A phenylalanine on a helix of thymidylate kinase from an unclassified Candidatus Melainabacteria organism lay at the center of the site, among mostly aliphatic side chains with polar and charged neighbors. All structures and outcomes below reflect a prediction model's assessment of the interface, and none was measured in a laboratory.

Target sequence: MYFITFEGIDGSGKTTQIDLLKKHFSGRKDVIFTANPGETQLGKELRKILLHRNDLKLSEINEMFLFFTGIQDNYEKVILPAISQEKNVLCDRYYDSTIAYQGFGRRLDINKILKLVEVTALPEPNLTILFRIDFDVFLERAEKKASKDKIESSKSQFYKSVISGYDELAKIHKNRYVVLDGLRPIELLHKQVIEVLKDRLNIC

Starting 75-residue minibinder: MTLAEQIKQAVRDGDWALTLYLVIQAVVMLLVEGGTEPDDEQRLLDLKEKIFLDESREAMREFAELFERVEREKQ

Here is the predicted structure of the unmutated complex.
């Protein structure tokens, strides 16, 4: 039984591929899907706080802490029990998203984020599948979805930093990272994901 | 031990990482439960950020004292 995570910048095709995997594994009792943020009841309540407590002056750091608490709750209530019952877990985003978005993107202290991971005893995934696109592709997809609005320069730098952050994580953790080209046609990319799960973890 | 007692112990031990972990849990608990004065919620959030950024022992002690008081008032 394995803990597998899926990562990628917005517009990378990650969600589409996860939906295809849900269809592929439909009816399987030995495969569990989960997601961060918002999968558990606590995660849903934390999301409500982020959306509705406009009276609070939540800094980027405090928002990160809320997301991180949601990840920890999902691990304790969903991921760990599933692994203990010998099920494979396919998890949409994990603490690598926190490092990429908050660490690299918002330039929060990555060493302190890593210490927080250590203190909470969140395990390293067995496999991380990164759906990677270049910034130009991200921009094209984001502007098409947003109906003509150009992304501001400050947002451009944020997303460039997130992409670079994922590239760095893949380099540091090459033993557990598989990087797939998010530009590939949907059906070919899906086949590639299935082959990775089969070849690396014997999950068919 | 209560969460307030655990925080006070971690602060006395000088254990920044454990204190930060417990402090994060404490703030989440208060925000989810509701019923805490907004000024106290905001002060606890500000102290938590200071603990993270500055590793401030003073902020750790101030958090522990304020959280204990807030929790006592809810009983």
């Amino acid at each position: 039984m394995y803990f597998i995570t899926f990562e990628g910048i917005d517009g990378s095709g990650k969600t589409t591929q996860i939906d295809l995997l849900k269809k592929h594994f439909s009816g399987r009792k030995d495969v569990i899907f989960t997601a961060n943020p918002g999968e558990t009841q606590l995660g849903k309540e934390l999301r409500k706080i982020l959306l509705h407590r406009n009276d609070l002056k939540l800094s980027e750091i405090n928002e990160m802490f809320l997301f991180f608490t949601g990840i920890q709750d999902n691990y304790e209530k969903v991921i760990l029990p599933a692994i203990s019952q010998e099920k494979n877990v396919l998890c949409d985003r994990y603490y690598d998203s926190t490092i990429a978005y908050q660490g690299f993107g918002r330039r929060l202290d990555i060493n302190k984020i890593l210490k927080l991971v250590e203190v909470t005893a969140l395990p390293e995934p067995n496999l991380t599948i990164l759906f990677r696109i270049d910034f130009d592709v991200f921009l094209e997809r984001a502007e098409k979805k947003a109906s003509k609005d150009k992304i501001e320069s400050s947002k451009s730098q944020f997303y460039k930093s997130v992409i670079s952050g994922y590239d760095e994580l893949a380099k540091i953790h090459k033993n557990r990272y598989v990087v797939l080209d998010g530009l590939r046609p949907i059906e070919l990319l899906h086949k590639q994901v299935i082959e990775v799960l089969k070849d690396r973890l014997n999950i068919c | 031990m209560t969460l307030a007692e655990q925080i006070k112990q971690a602060v006395r031990d000088g254990d920044w990482a454990l204190t930060l972990y417990l402090v994060i849990q404490a703030v989440v608990m208060l925000l989810v439960e509701g019923g805490t004065e907004p000024d106290d919620e905001q002060r606890l959030l500000d102290l938590k950020e200071k603990i993270f950024l500055d590793e401030s022992r003073e902020a750790m002690r101030e958090f522990a004292e304020l959280f204990e008081r807030v929790e006592r008032e809810k009983q």

The binder met this phenylalanine, target F65, with its second and third helices. Each design was built on and compared with the baseline, the best sequence up to that point.

Per the model, L31A probably lowered affinity. In binder helix 2, alanine still touched target I49, but the smaller side chain presumably covered less of it. Binder Q25 also lost its hydrogen bond to target Q72, and binder V32 left target E45.

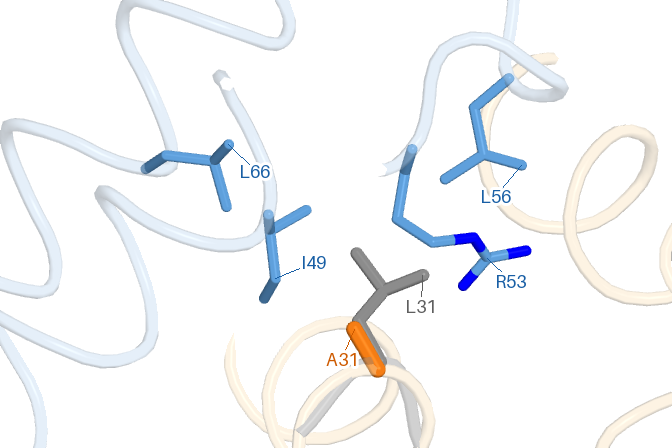
Binder L31A near target I49, R53, L56 and L66, with the old side chain gray, the new one orange and target residues blue. Here and below, any dashes link polar atoms that lie close in one sampled model; the text counts only contacts that most of the models share.

Y21F+E49L was predicted to be strongly unfavorable, and the binder could not be placed reliably. Y21 in helix 2 had hydrogen-bonded to target Q72 and rested against V119 and T120, while E49 in helix 3 had bonded to target S59 and touched I61. Both replacements lacked the polar groups involved.

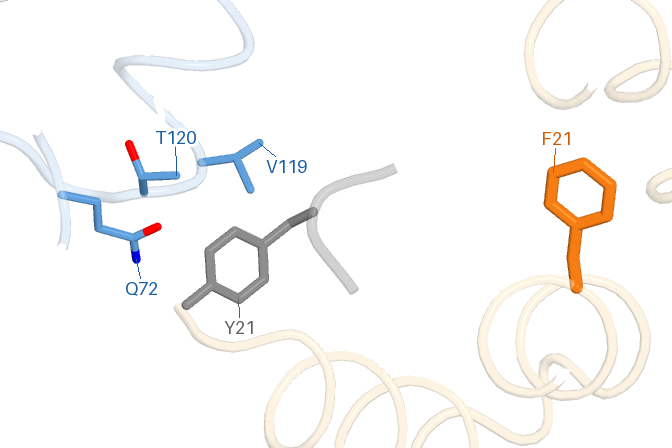
Y21F, overlaid on the baseline pose, with target Q72, V119 and T120.

With E41L+F52M, the modelled complex seemed more loosely bound. In helix 3, L41 traded a salt bridge with target R53 for contact with L56. M52 retained the aromatic ring's contacts with target I61, F65 and K112 but missed M64, suggesting that a flexible chain filled this patch less well, although either substitution could have been responsible.

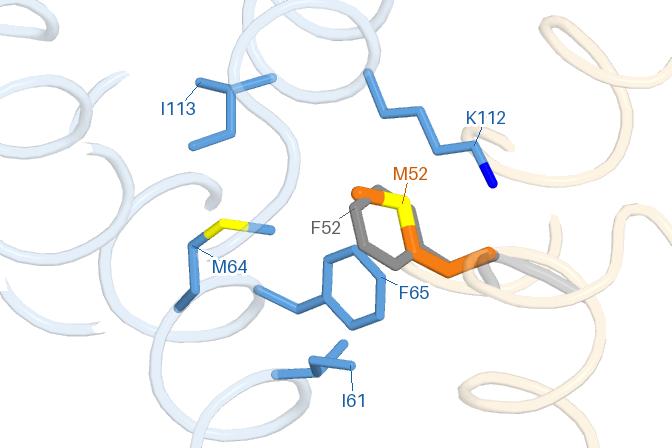
F52M among target I61, M64, F65, K112 and I113.

Y21L+F52T probably reduced affinity sharply, according to the model, and gave no dependable pose. It removed aromatic rings from both contacting helices, plausibly leaving too little surface against target V119 and T120 in one patch and I61, M64 and F65 in the other.

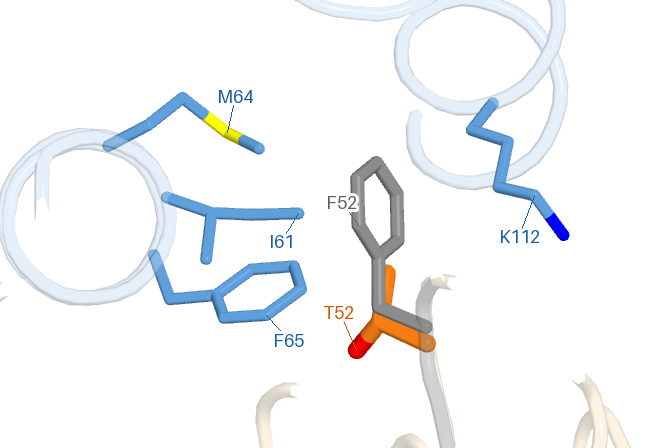
F52T with target I61, M64, F65 and K112.

The prediction for V32Y+Q42D was unfavorable. Y32 in helix 2 touched target E45 as valine had, gaining no partner from its bulk. In helix 3, Q42 had hydrogen-bonded to the backbone of target K57, whereas the shorter D42, which lacks an amide donor, made no stable contact. Binder L31 also shifted from target I49 to L56.

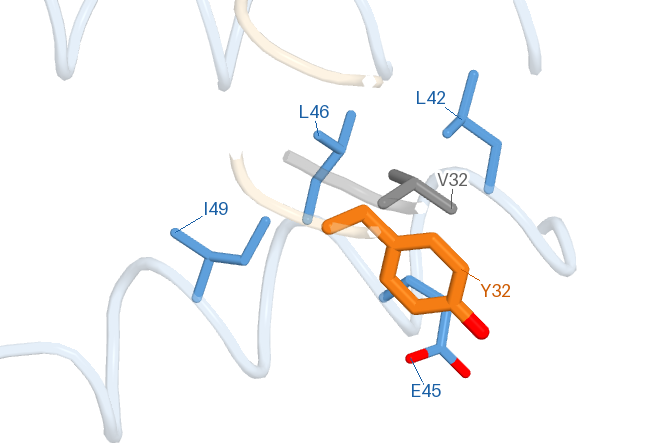
V32Y near target L42, E45, L46 and I49.

With Y21L alone, the complex appeared less tightly bound in the model. Leucine only grazed target V119 and gave up the contacts with Q72 and T120. The tyrosine's reach and broad ring therefore seemed better suited to this partly polar patch.

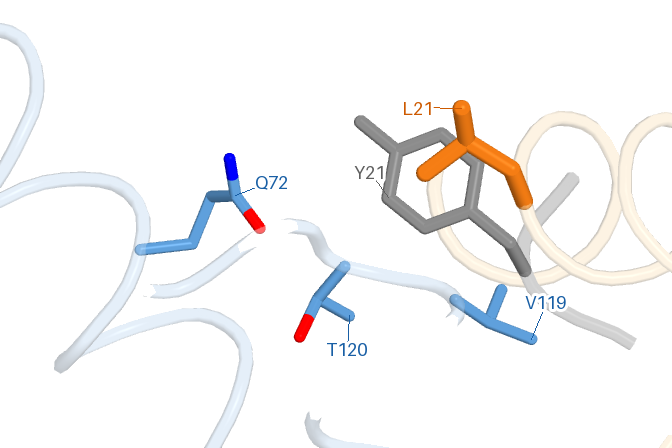
Y21L with target Q72, V119 and T120.

The model indicated that Y21F+E49Q probably weakened binding greatly, again without a trustworthy pose. Glutamine could in principle still have bonded to target S59, so suspicion fell on the missing tyrosine hydroxyl shared with Y21F+E49L. However, Y21F was never tested alone, and both designs also removed the charge of E49.

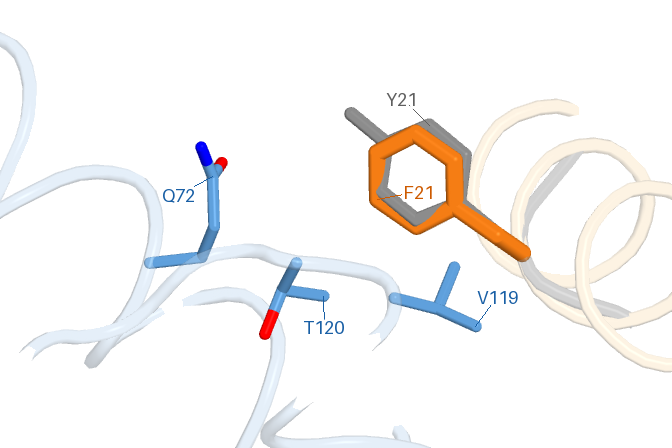
Y21F beside target Q72, V119 and T120.

A17D had essentially no predicted effect. In helix 2, alanine had only brushed target V119; aspartate packed against it and formed a salt bridge with K115, but also approached the like-charged E118. Binder Y21 lost its contacts with target Q72 and V119, so gains and losses may have cancelled.

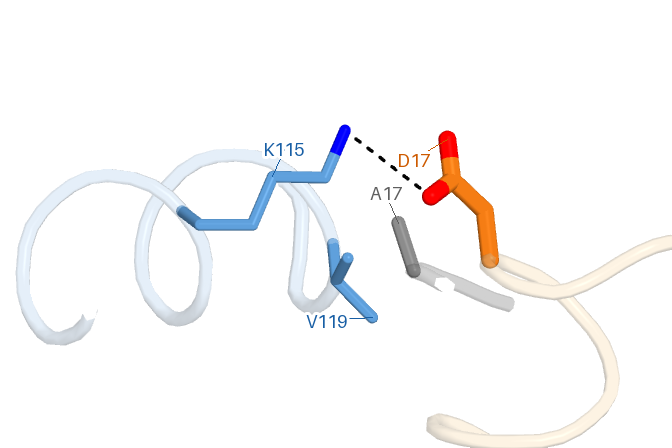
A17D with target K115 and V119.

With L20F+E55Y, the modelled complex seemed far looser, and its arrangement was uncertain. L20 in helix 2 had lightly touched target F65, and E55, in the loop after helix 3, had formed a salt bridge with target K112. Crowding by the new ring at position 20 or loss of that charge pair could have contributed.

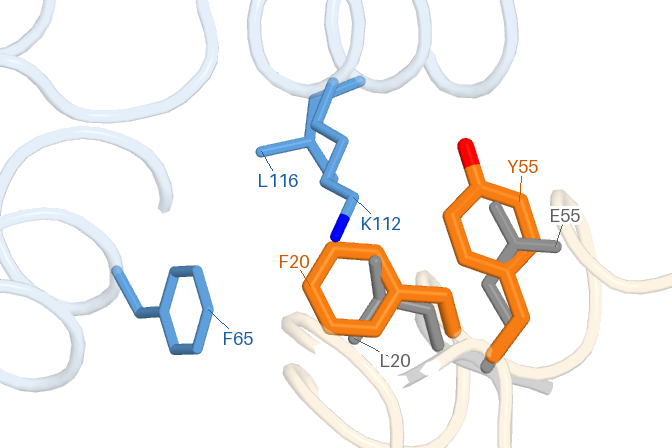
E55Y and L20F with target F65, K112 and L116.

Per the model, V11I probably raised affinity, and it was carried into the baseline. Neither side chain at this helix 1 position made stable target contact, so the extra carbon may have acted through the binder's internal packing. Binder L18 now lay against target V119, and L20 against F65. The Q25 and V32 contacts disappeared here too, suggesting that they were dispensable.

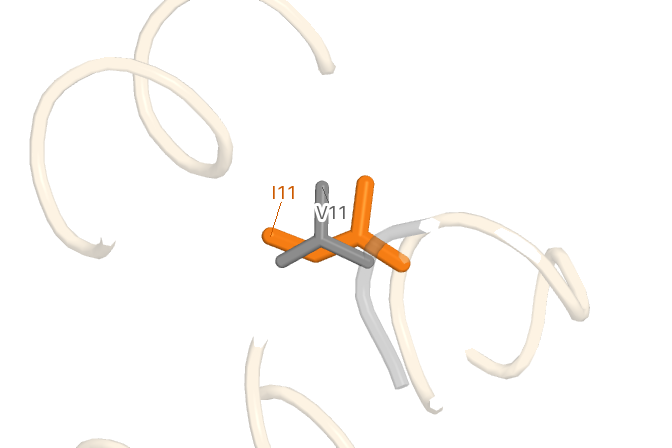
V11I, with no target residue close enough to be drawn.

W16F+F52G was computed to be highly unfavorable. W16 in helix 2 had lain against target K112 and K115, whose long carbon chains suit a broad ring, but the smaller F16 held neither. G52 kept only the backbone hydrogen bond to K112, abandoning the nonpolar patch around target F65. Glycine may also have destabilized helix 3.

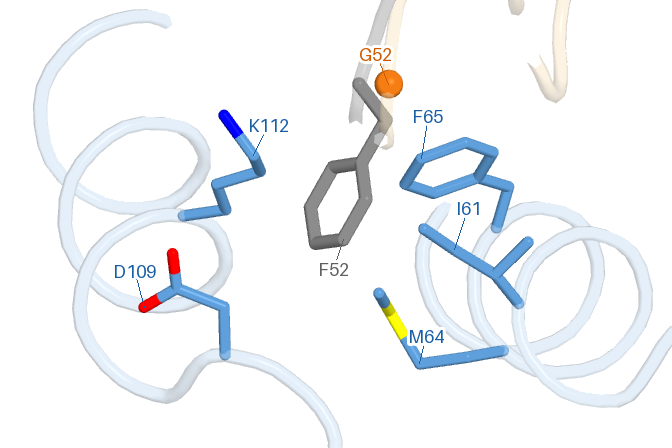
F52G with target I61, M64, F65, D109 and K112.

With P38V, the complex seemed about as tightly bound in the model, and the baseline was retained. Proline in helix 3 had made no lasting contact, and valine merely skimmed target R53, D55 and L56, consistent with a peripheral position.

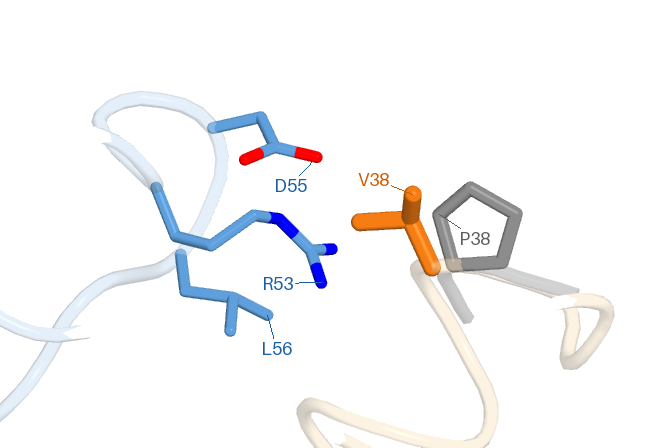
P38V near target R53, D55 and L56.

L45T+L53W probably lowered affinity substantially, by the model's estimate. In helix 3, L45 had nestled against target L56, L58 and N62, while the shorter, polar threonine scarcely reached N62. W53 kept target I61 and added L108 but lost the backbone hydrogen bond to K112. Binder L31 and E41 also parted from target I49 and R53, suggesting a broader shift.

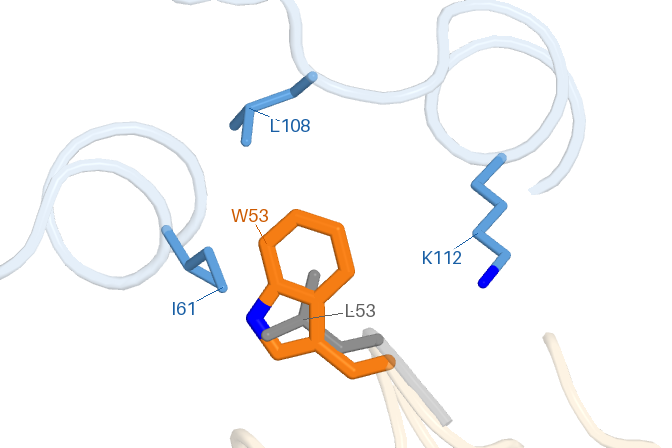
L53W with target I61, L108 and K112.

The predicted effect of W16F+E41L was strongly unfavorable. F16 again lost the target lysines, and L41 again exchanged target R53 for L56. Binder L18, L20 and V28 lost their packing on target V119, F65 and L46, respectively. Both designs containing W16F thus pointed to a role for tryptophan, though neither isolated it.

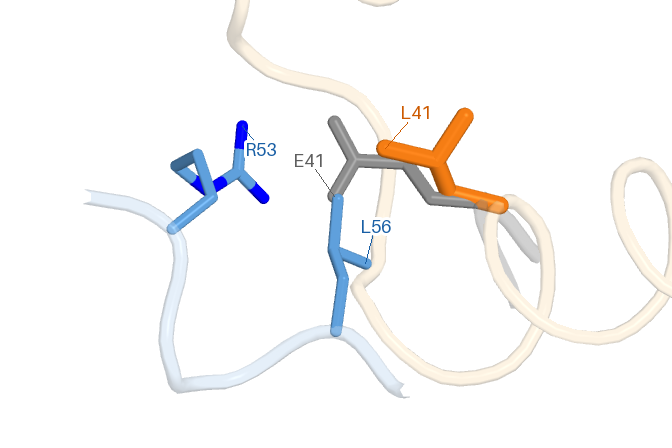
E41L with target R53 and L56.

With K48Q+S56D, the modelled complex seemed more tightly bound, and both substitutions entered the baseline. Q48 in helix 3 preserved lysine's hydrogen bond to target N62 and its contact with F65, while loop position 56 made no stable contact before or after. Binder E49 lost its bond to target S59. The contacts did not explain the gain, although the added net negative charge may have suited the nearby target lysines.

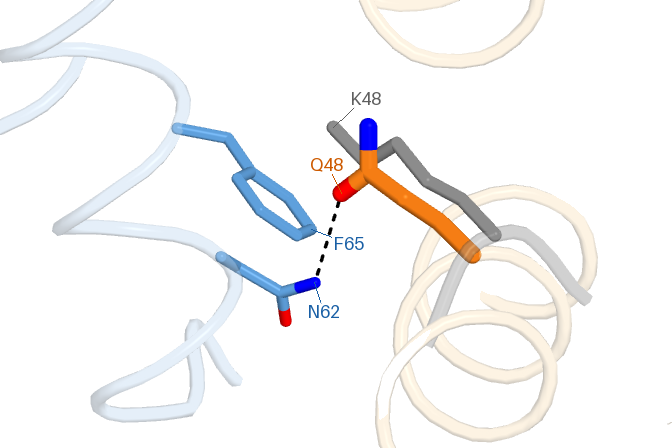
K48Q with target N62 and F65.

Per the model, L18N+E41K probably left affinity about unchanged, and it was not adopted. N18 in helix 2 retained only glancing contact with target V119. K41 lost the salt bridge to target R53 but touched L56 and removed a negative charge near D55, while binder L31 gained contact with target L66. The salt bridge therefore appeared replaceable in this context.

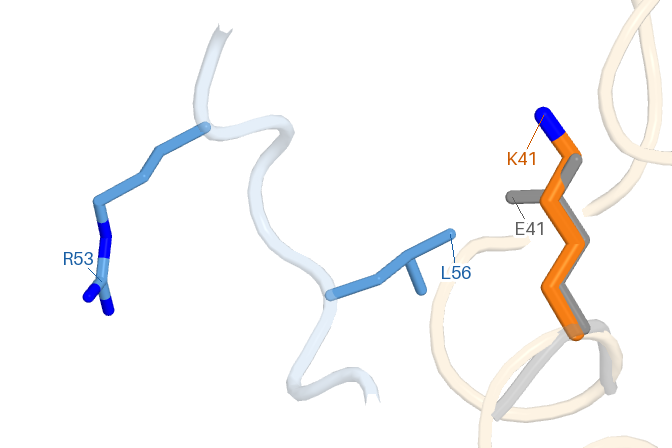
E41K with target R53 and L56.

The best design overall was V11I+K48Q+S56D, which had a confidently modelled interface and was predicted to bind far better than the starting binder.

Final sequence: MTLAEQIKQAIRDGDWALTLYLVIQAVVMLLVEGGTEPDDEQRLLDLQEKIFLDEDREAMREFAELFERVEREKQ

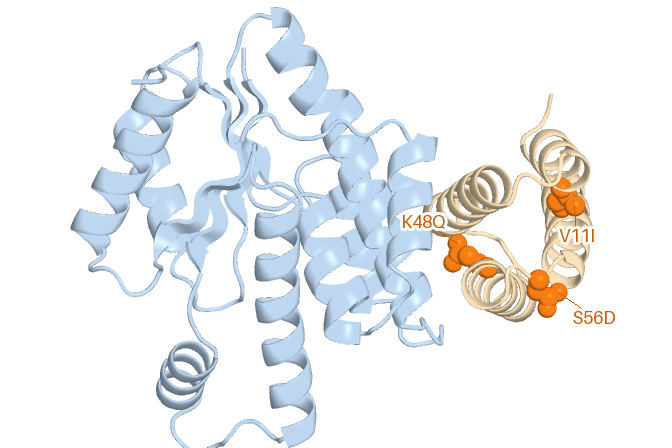
The whole final complex, with the target pale blue, the binder pale orange and side chains that differ from the start as orange spheres.

The predictions favored a binder that covered target F65 and its neighbors with nonpolar side chains: phenylalanine at binder position 52, aliphatic residues at 20, 24, 28 and 53, leucine at 45 against target L56 and L58, and leucine at 31 against I49. They also favored tyrosine at 21 for target Q72, V119 and T120, and tryptophan at 16 for the target lysines. At the polar edges, the best design held glutamines at 42 and 48 for the target K57 backbone and N62, glutamate at 55 for K112, and glutamate at 49 beside I61. Support was most direct for L31 and Y21, since the other interface preferences rested on paired substitutions or modelled contacts.

The predictions disfavored designs that shrank the large anchoring side chains or added aromatic bulk at 20, 32, 53 or 55, though always alongside another substitution at these last positions. Positions 17 and 38 tolerated change, as did 18 and 41 together. Away from direct contact, the predictions favored isoleucine at 11 and, in combination with Q48, aspartate at 56.